The target is the DUF2283 domain-containing protein from Archaea.

Target sequence: MEGAMRIYYDEEGDYLTIFIGDSKPNYGEEIAEDITLFKDEETNEIIGIGILNFRERAKSLKDIELNLPFKVNFSALSV

Starting nanobody, numbered sequentially from its first residue: QVQLVESGGGSVQAGGSLRLSCAASGSTSSLRAAGWFRQAPGKEREGVAALNTRIGTPYYANSVKGRFTVSLDNAKNTVYLQMNSLKPEDTALYYCAAPAKAISGMLQPDKYDYWGQGTQVTVSA

Predicted starting complex, target first:
């Protein structure tokens, strides 16, 4: 899985989404309370994650654990 | 404050197709999800398909994945359920629903607040 990491936050809904790569047809699979995996419609590969109640989790000062099924290469970020 | 009206139900032979529509009106700008549910006689209401209306992500029950497609026309505030390869076991009263807020449990009926009156789908062998 390669491509830009796209992050979108719906502030009113408190919903964070993270996708890797180009936009493509996908579907959601809820794997835990408030956690959705986004999967490629054709390959069923995981291409993103959705986190409901994101601000609520951050306000608790708890670690936000993301069980990412792919590795993120932070050294490739442009600033 | 949201009204939902389903249409497109009817009778079809197995293997056929139908497209259900759900027109939303009222305070629709804050909606984040829409769902399709069904209830056959003697059974509990079950989730069929749902859509995150902000990012366009669909969710499907395993029994309909690959056969049904949920979509949204933002200009018409209308959610569609395209049902292909219909089977007799798809016979049910189909409901459109929407929650008042962002939810987890997209296919769980108890997470939804606004409901239509339903449209009947009958699939004959």
């Amino acid at each position: 899985m390669e491509g830009a990491m796209r992050i979108y936050y719906d502030e009113e809904g408190d919903y964070l989404t993270i996708f890797i790569g180009d936009s493509k047809p996908n579907y959601g699979e809820e794997i835990a309370e408030d956690i959705t995996l986004f999967k490629d419609e054709e390959t069923n590969e995981i291409i993103g994650i959705g986190i409901l109640n994101f601000r609520e989790r951050a306000k608790s000062l708890k670690d936000i654990e993301l069980n990412l099924p792919f590795k993120v290469n932070f050294s490739a970020l442009s600033v | 404050q949201v009204q939902l009206v389903e249409s497109g139900g009817g009778s079809v032979q197995a293997g056929g197709s139908l497209r259900l529509s759900c027109a939303a009106s009222g305070s629709t700008s804050s909606l984040r999800a829409a769902g399709w549910f069904r209830q056959a006689p003697g059974k509990e209401r079950e989730g069929v398909a749902a859509l995150n209306t902000r990012i366009g992500t669909p969710y499907y029950a395993n029994s309909v994945k690959g056969r049904f497609t949920v979509s949204l026309d933002n200009a018409k505030n209308t959610v569609y359920l395209q049902m292909n390869s219909l089977k007799p076991e798809d016979t049910a009263l189909y409901y459109c629903a929407a929650p008042a807020k962002a939810i987890s449990g997209m296919l769980q009926p108890d997470k939804y607040d606004y409901w239509g009156q339903g449209t009947q789908v009958t699939v004959s062998a």

Every structure and binding effect described here was computed; none was measured in a laboratory.

The first step made four replacements: threonine 57 to valine and tyrosine 59 to tryptophan in CDR2, with glycine 105 to phenylalanine and lysine 111 to arginine in CDR3. Applied together to this binder, they yielded a predicted tighter binder of the target. Val57 kept the contacts Thr57 had made with the target's Tyr27 and Phe38. Trp59 kept Tyr59's contacts with Gly28, Glu30 and Thr36, and added Phe38 and a hydrogen bond to Glu30. Position 105 kept its backbone hydrogen bond to Glu30, while the new phenylalanine ring also lay against Glu30, Ala32 and Glu33. Lys111 had made no lasting contact; Arg111 formed a salt bridge with Glu33. The gain probably reflects this wider contact and the added charge pairing, though the four cannot be separated. All four were carried forward, making this design the template.

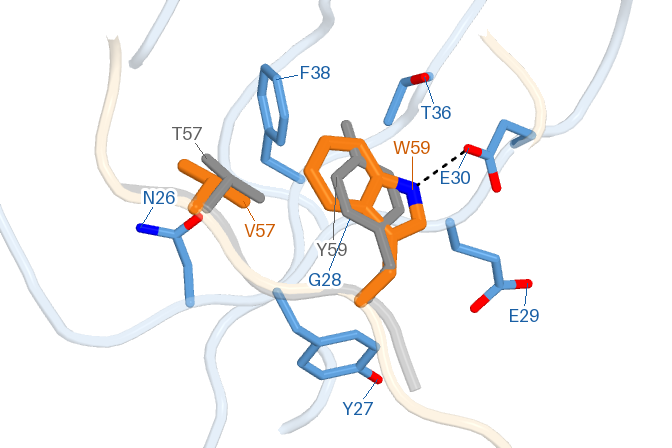
Tyrosine 59 to tryptophan and threonine 57 to valine, with the old side chains in gray, the new ones in orange and target residues including Gly28, Glu30 and Phe38 in blue. Only one of the repeated predictions is pictured each time, with dashes for its possible hydrogen bonds; the discussion ignores those that don't recur across predictions.

Relative to the template, valine 57 to threonine, tryptophan 59 to tyrosine, proline 109 to glutamate and arginine 111 to lysine together weakened the predicted association with the target by a large margin. Three of these restored starting residues; the fourth put a negative charge in CDR3, where Pro109 had made no lasting contact. The model gave no dependable placement for this variant, so its new contacts cannot be read. What was put at risk is clearer: Trp59's broad contact and hydrogen bond to Glu30, and Arg111's salt bridge with Glu33. Glu109 may also have been unwelcome beside a target surface rich in acidic residues. The template stayed as it was.

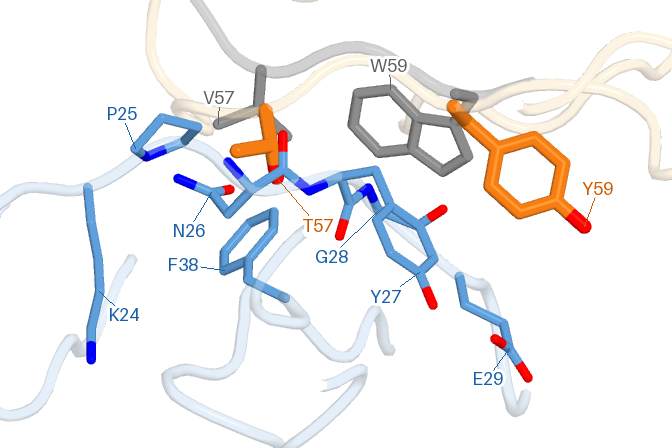
Tryptophan 59 to tyrosine and valine 57 to threonine, laid onto the earlier design's pose near the target's Tyr27, Gly28, Glu30-side residue Glu29 and Phe38.

Regarding the target, the variant with asparagine 52 to tyrosine, arginine 54 to threonine, tryptophan 59 to phenylalanine and phenylalanine 105 to valine was predicted to be a far worse binder than the template. Not everything was lost. Tyr52, in CDR2, rested on the target's Tyr15 and hydrogen-bonded to Asp10, where Asn52 had made only slight contact. Arg32 also regained a salt bridge with Asp10. But Thr54 could not replace Arg54's salt bridge with Glu12, Phe59 lost the hydrogen bond to Glu30 and the contact with Phe38, and Val105 kept only the backbone hydrogen bond to Glu30. The likely reason is that the new contacts did not repay the lost charge pairing and aromatic surface. None of the four was kept.

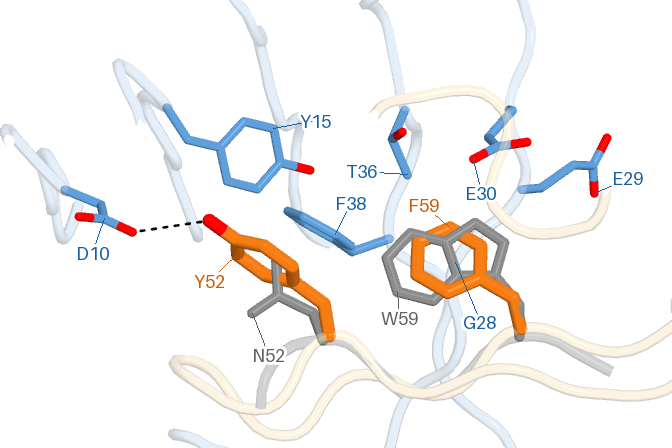
Tryptophan 59 to phenylalanine and asparagine 52 to tyrosine, near the target's Asp10, Tyr15, Glu30 and Phe38.

Taken together, proline 58 to glycine, serine 104 to glycine, phenylalanine 105 to glutamine and arginine 111 to lysine may well bind the target far less tightly than the template, according to the prediction. In CDR2, Gly58 kept the backbone hydrogen bond to the target's Gly28 but lost Pro58's contact with Tyr27. In CDR3, Gly104 could not make Ser104's hydrogen bond to Glu33, Gln105 lost the backbone bond to Glu30 and nearly all its packing, and Lys111 dropped the salt bridge with Glu33. Arg54's salt bridge with Glu12 went too, although Arg32 gained one with Asp10. The loss of several CDR3 contacts at once plausibly explains the size of the fall. The template was again unchanged.

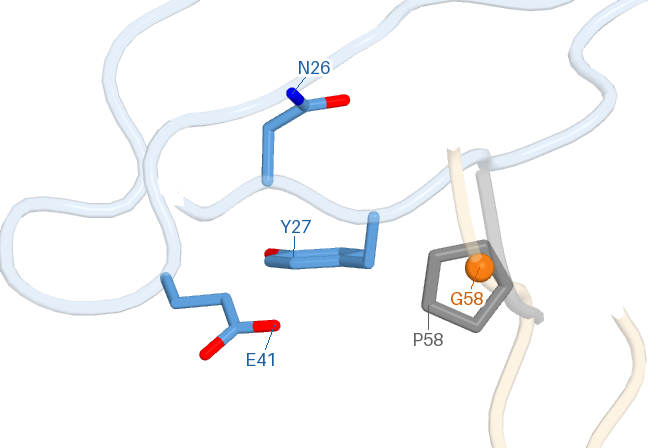
Proline 58 to glycine, near the target's Asn26, Tyr27 and Glu41.

The next step tried a single replacement, aspartate 110 to serine, in CDR3; predicted binding to the target rose, per the model. Neither residue made a lasting contact with the target, so the contacts do not explain the result. One possibility is charge: this target presents many acidic residues, and removing a negative charge from the binder could ease repulsion acting over a distance. Because the replacement was made alone, the predicted gain belongs to it. Ser110 was carried forward into a new template.

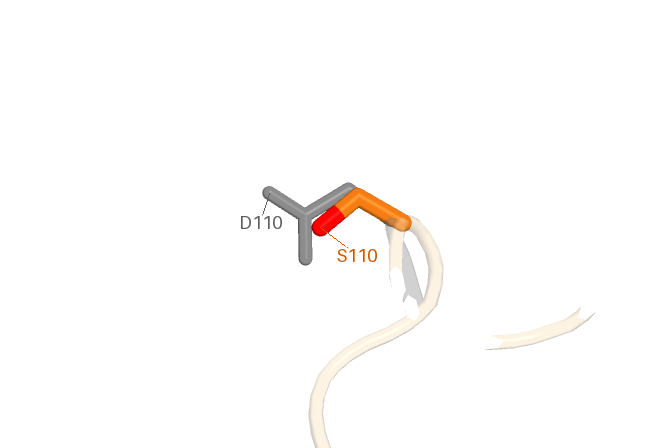
Aspartate 110 to serine, with no target residue close enough to be drawn.

For valine 57 to isoleucine, tryptophan 59 to tyrosine, phenylalanine 105 to arginine and serine 110 to aspartate, predicted binding to the target was far lower. Ile57 actually reached further than Val57, adding the target's Phe19 to Tyr27 and Phe38. Tyr59 kept its contacts with Gly28, Glu30 and Thr36 but lost the side-chain hydrogen bond to Glu30. Arg105 kept the backbone bond to Glu30 and gained a salt bridge with Glu33, at the cost of the phenylalanine's packing on Glu30, Ala32 and Glu33. Asp110 again touched nothing. A likely reading is that one new salt bridge, to a glutamate Arg111 already paired with, did not make up for the lost aromatic contact. The template with Ser110 remained.

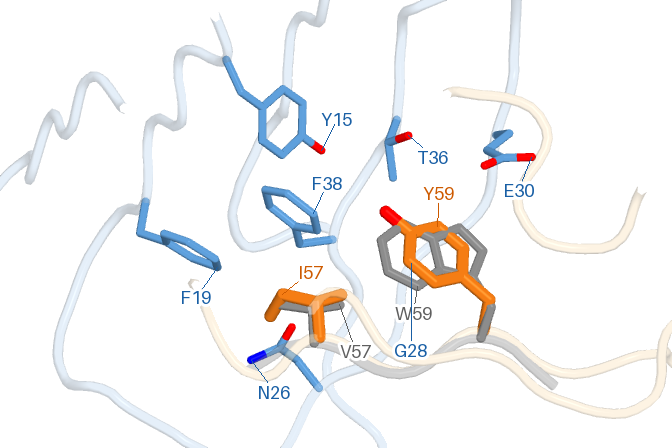
Tryptophan 59 to tyrosine and valine 57 to isoleucine, near the target's Phe19, Gly28, Glu30 and Phe38.

Arginine 32 to alanine in CDR1, arginine 54 to proline and valine 57 to threonine in CDR2, and phenylalanine 105 to tyrosine in CDR3, applied together to this binder, yielded a much looser predicted binder of the target. No trustworthy placement came out of the model, so the new contacts are unknown. In the template, Arg32 and Arg54 each formed a salt bridge with the target's Glu12. Alanine and proline carry no charge and could form neither, which may account for much of the loss. Tyr105 and Thr57 were milder changes, but their share cannot be told. Nothing was carried forward.

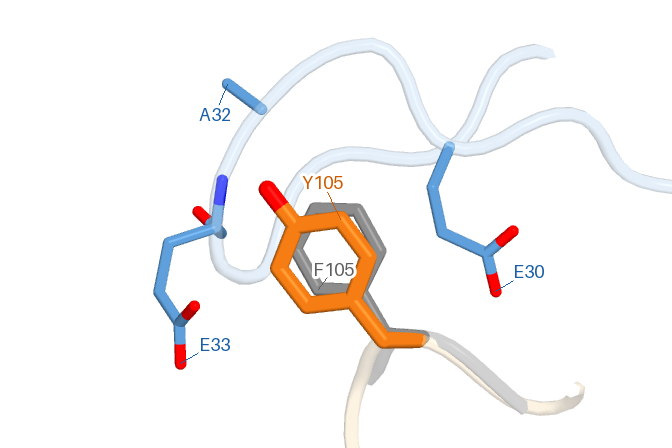
Phenylalanine 105 to tyrosine, near the target's Glu30, Ala32 and Glu33.

Relative to the template, alanine 34 to methionine, tryptophan 59 to tyrosine and phenylalanine 105 to arginine weakened the predicted association with the target, plainly though not drastically. Position 34, in CDR1, made no lasting contact before or after. Tyr59 again lost the hydrogen bond to Glu30, and Arg105 again exchanged packing for a salt bridge with Glu33. Arg54's salt bridge with Glu12 disappeared as well, while Arg32 newly touched Gly13 and Ser104 touched Asp34. As before, the probable cost lies in giving up large aromatic side chains, but the three replacements were not tested apart. The template did not change.

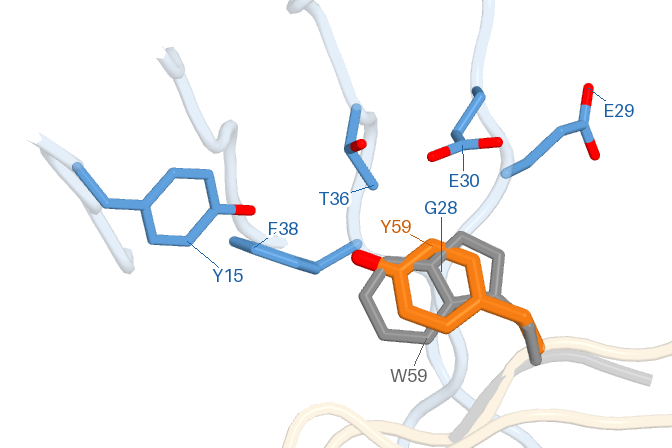
Tryptophan 59 to tyrosine, near the target's Gly28, Glu30, Thr36 and Phe38.

Regarding the target, the variant with arginine 32 to lysine, asparagine 52 to tyrosine, serine 104 to leucine and arginine 111 to leucine was predicted to be a far worse binder than the template. The model could not place it reliably, so only the template's contacts can guide us. There, Ser104 hydrogen-bonded to the target's Glu33 and Arg111 formed a salt bridge with the same residue. Leucine can do neither, and two oily side chains near acidic residues are a plausible cause of trouble. Lys32 kept the positive charge, and Tyr52's effect is unclear. The template stood.

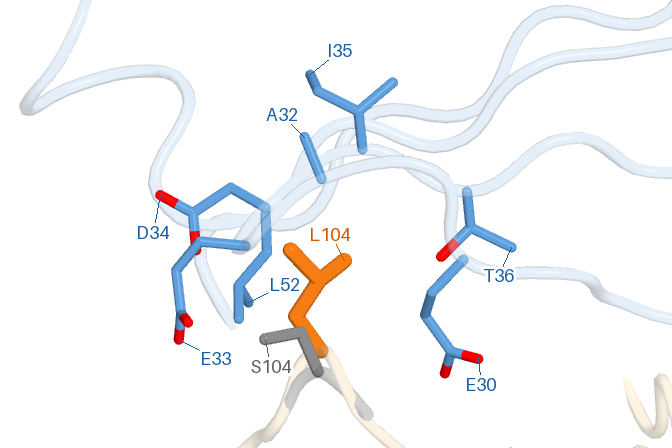
Serine 104 to leucine, laid onto the earlier design's pose near the target's Glu33, Asp34 and Leu52.

Taken together, arginine 32 to histidine in CDR1, threonine 53 to valine in CDR2 and alanine 100 to lysine in CDR3 may well bind the target more tightly than the template, by the model's estimate. The contacts offer little explanation. His32 still lay against the target's Glu12 but lost Arg32's salt bridge with it, and neither position 53 nor position 100 made a lasting contact before or after. Lys100 adds a positive charge that could favor an acidic target from a distance, but that is only a guess, and no one replacement can take the credit. All three were carried forward into a new template.

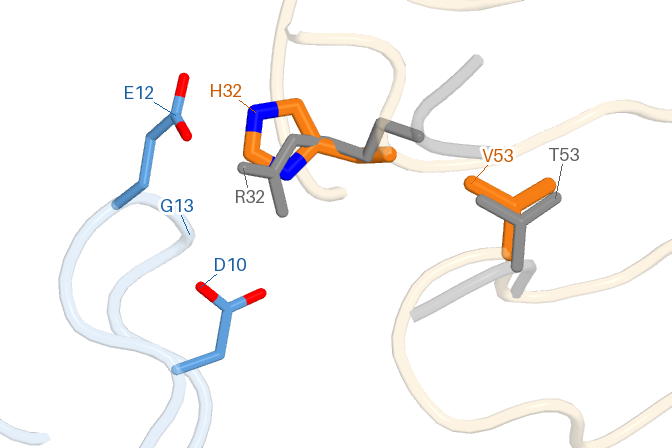
Arginine 32 to histidine and threonine 53 to valine, near the target's Asp10, Glu12 and Gly13.

The following step tried methionine 106 to phenylalanine, alone, in CDR3; predicted binding to the target dropped steeply, per the model. The backbone of residue 106 hydrogen-bonded to the target's Glu30 both before and after, so that link was not what failed. Elsewhere, Trp59 lost its contact with Phe38 while gaining a hydrogen bond to the backbone of Gly28. The stiffer, bulkier aromatic ring may have disturbed its surroundings, but the contacts do not account for so large a loss. Met106 stayed in the template.

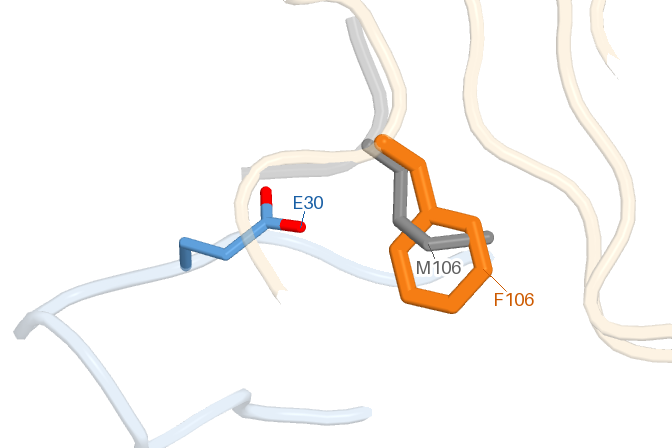
Methionine 106 to phenylalanine, near the target's Glu30.

For isoleucine 55 to tryptophan, a lone replacement in CDR2, predicted binding to the target was far lower. Ile55 had nestled against the target's Tyr8, Thr17 and Phe38. Trp55 kept Tyr8 and Thr17, added Asp10 and Tyr15, and lost Phe38. More residues touched, then, yet a much poorer prediction: a useful warning against judging an interface by its extent. Tryptophan is much larger than isoleucine, and probably did not fit this spot without disturbing it. Ile55 was retained.

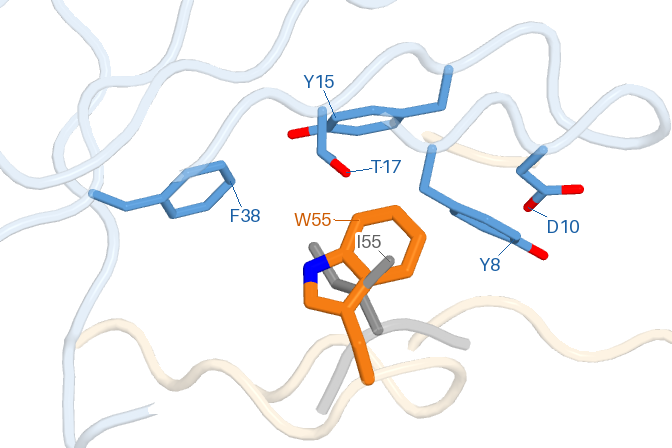
Isoleucine 55 to tryptophan, near the target's Tyr8, Asp10, Tyr15, Thr17 and Phe38.

Valine 57 to aspartate, applied on its own to this binder, yielded a looser predicted binder of the target. Asp57 hydrogen-bonded to the target's Asn26 and still touched Phe38, but lost Tyr27. Nearby, Ile55 let go of Phe38, while Pro58 reached Asn26 and Tyr60 reached Tyr27. A charged side chain is poorly suited to a place between two aromatic rings, which likely outweighed the new hydrogen bond. The template kept Val57.

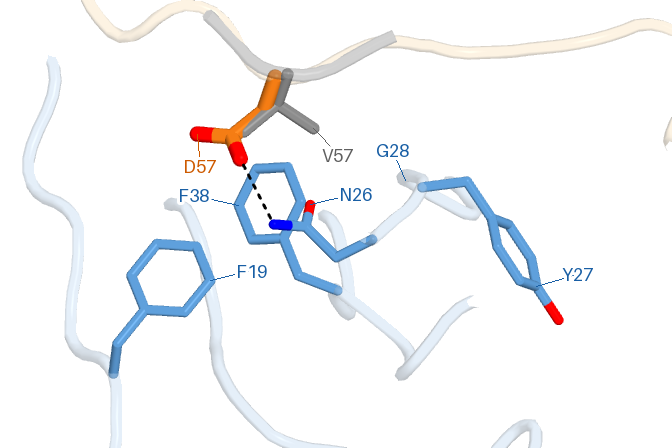
Valine 57 to aspartate, near the target's Asn26, Tyr27 and Phe38.

Relative to the template, histidine 32 to tyrosine, isoleucine 55 to tryptophan, valine 57 to leucine and alanine 102 to phenylalanine together weakened the predicted association with the target severely. Some contacts grew: Tyr32 added a hydrogen bond to the target's Glu12, and Phe102, in CDR3, spread from Gly13 to Asp10, Tyr15 and Leu52. Leu57 exchanged Tyr27 for Phe19 while keeping Phe38. But Trp55 was left touching only Tyr8, and Arg111 lost its salt bridge with Glu33. Four larger side chains or reshaped ones probably shifted the binder's fit, though the blame cannot be divided. None was adopted.

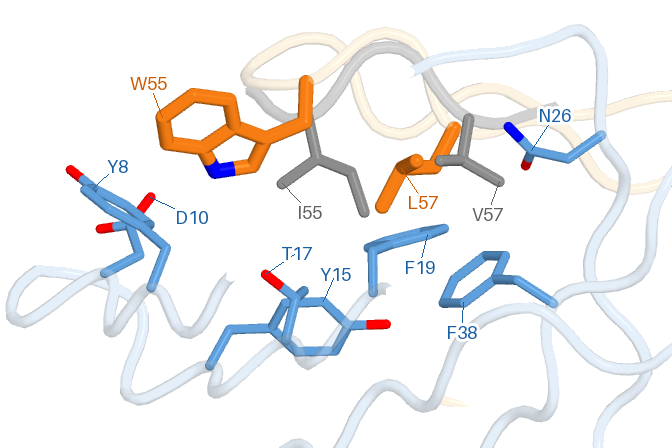
Valine 57 to leucine and isoleucine 55 to tryptophan, near the target's Tyr8, Phe19, Asn26 and Phe38.

Regarding the target, the variant with only tryptophan 59 to threonine was predicted to be a worse binder than the template. Trp59 had covered Gly28, Glu30, Thr36 and Phe38 and hydrogen-bonded to Glu30; Thr59 grazed Gly28 and little else. A new hydrogen bond from Ser104 to Asp34 did not compensate. The small side chain most likely cannot span the surface that tryptophan covered. Trp59 remained.

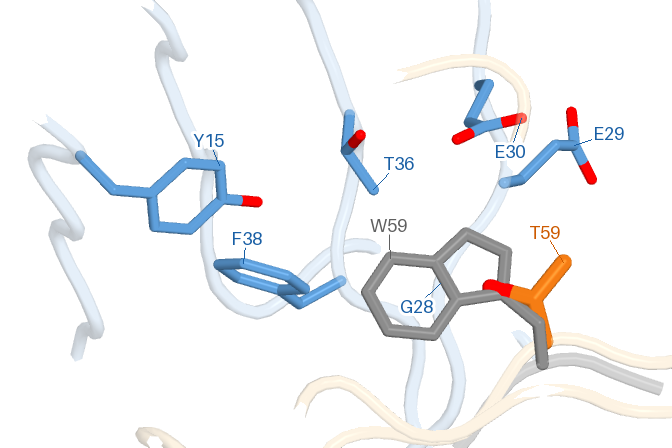
Tryptophan 59 to threonine, near the target's Gly28, Glu30, Thr36 and Phe38.

Taken alone, serine 30 to glycine, in CDR1, may well bind the target about as tightly as the template, as modelled. Ser30 had only brushed the target's Glu12, and Gly30 did the same. With so little contact to lose, a near-neutral result is unsurprising. The replacement was not carried forward.

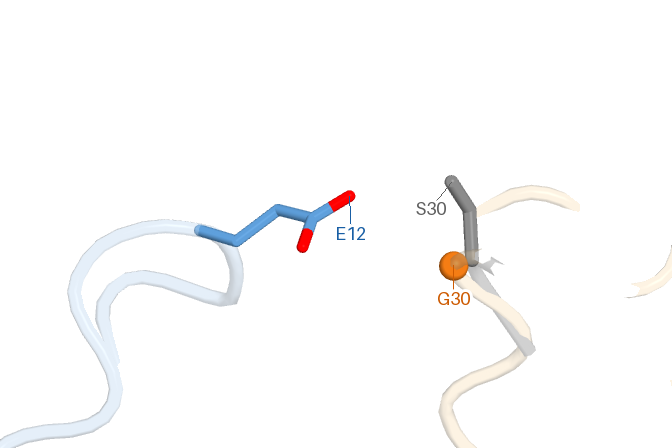
Serine 30 to glycine, near the target's Glu12.

Another step tried asparagine 52 to threonine in CDR2 with isoleucine 103 to leucine, phenylalanine 105 to serine and methionine 106 to serine in CDR3; predicted binding to the target dropped sharply, per the model. With no reliable placement, the new contacts cannot be described. In the template, Asn52 and Ile103 had made only slight contact, with Tyr15 and Leu52 of the target, whereas Phe105 lay across Glu30, Ala32 and Glu33. Serine is too small to cover that area, a probable part of the loss. The template was untouched.

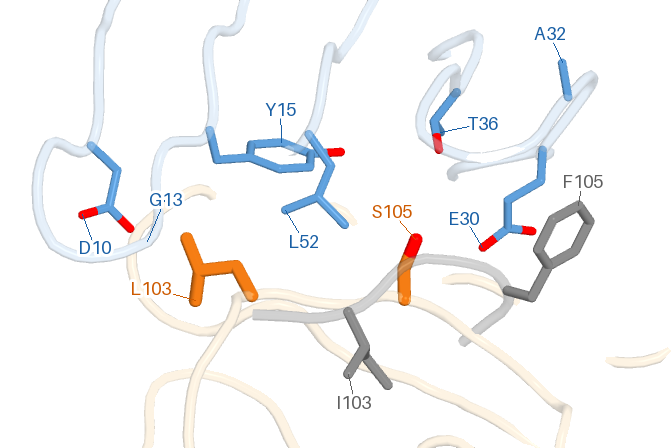
Phenylalanine 105 to serine and isoleucine 103 to leucine, laid onto the earlier design's pose near the target's Glu30, Ala32 and Leu52.

For isoleucine 55 to serine, made alone, predicted binding to the target was lower. Ser55 kept none of Ile55's contacts with the target's Tyr8, Thr17 and Phe38. A small polar side chain probably cannot replace the greasy contact isoleucine made there. The loss was nonetheless milder than the one predicted for tryptophan at this position.

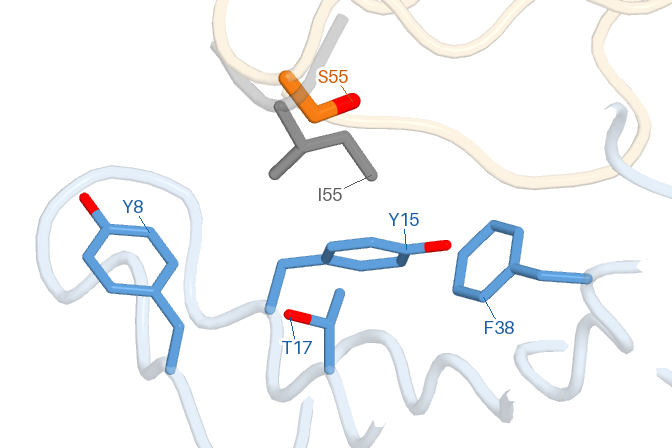
Isoleucine 55 to serine, near the target's Tyr8, Thr17 and Phe38.

The overall best was therefore the template formed when His32, Val53 and Lys100 were added, and it was predicted to bind far better than the starting design.

Best design: QVQLVESGGGSVQAGGSLRLSCAASGSTSSLHAAGWFRQAPGKEREGVAALNVRIGVPWYANSVKGRFTVSLDNAKNTVYLQMNSLKPEDTALYYCAAPKKAISFMLQPSRYDYWGQGTQVTVSA

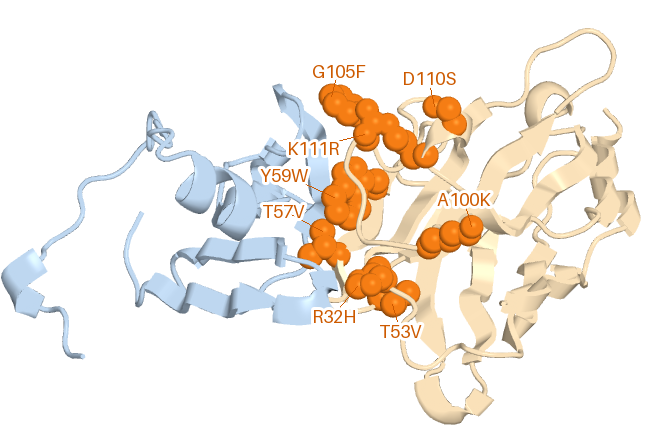
The whole final complex, with the target in pale blue, the binder in pale orange and the side chains that differ from the start as orange spheres.

What does this target want from a binder? The predictions favor a greasy, mid-sized CDR2 patch facing Tyr8, Tyr27 and Phe38. Position 55 suits isoleucine: serine gave up the contact, and tryptophan fared worse still. Position 57 suits valine; aspartate alone was harmful, while threonine, isoleucine and leucine appeared only in losing combinations. Position 59 favors tryptophan, which covers Gly28, Thr36 and Phe38 and hydrogen-bonds to Glu30. Threonine alone lost ground there, and tyrosine and phenylalanine did so in company.

In CDR3, phenylalanine at 105 is favored for its reach over Glu30, Ala32 and Glu33; valine, glutamine, arginine, tyrosine and serine all sat in weaker combinations, so the case is consistent but not isolated. Methionine at 106 should stay, since phenylalanine alone was costly. Ser104, hydrogen-bonding to Glu33 or Asp34, and Pro58, against Tyr27, also look worth keeping, on evidence from combinations only.

The target's acidic residues favor positive charge opposite them: Arg54 near Asp10 and Glu12, and Arg111 near Glu33. Every combination that removed either arginine was predicted to be weaker. The rule has limits, since His32 replaced an arginine within a winning combination. Added negative charge is best avoided: removing Asp110 alone helped, even without contact. Finally, more contacts did not guarantee a better prediction; side chains that fit mattered more than side chains that merely reached further.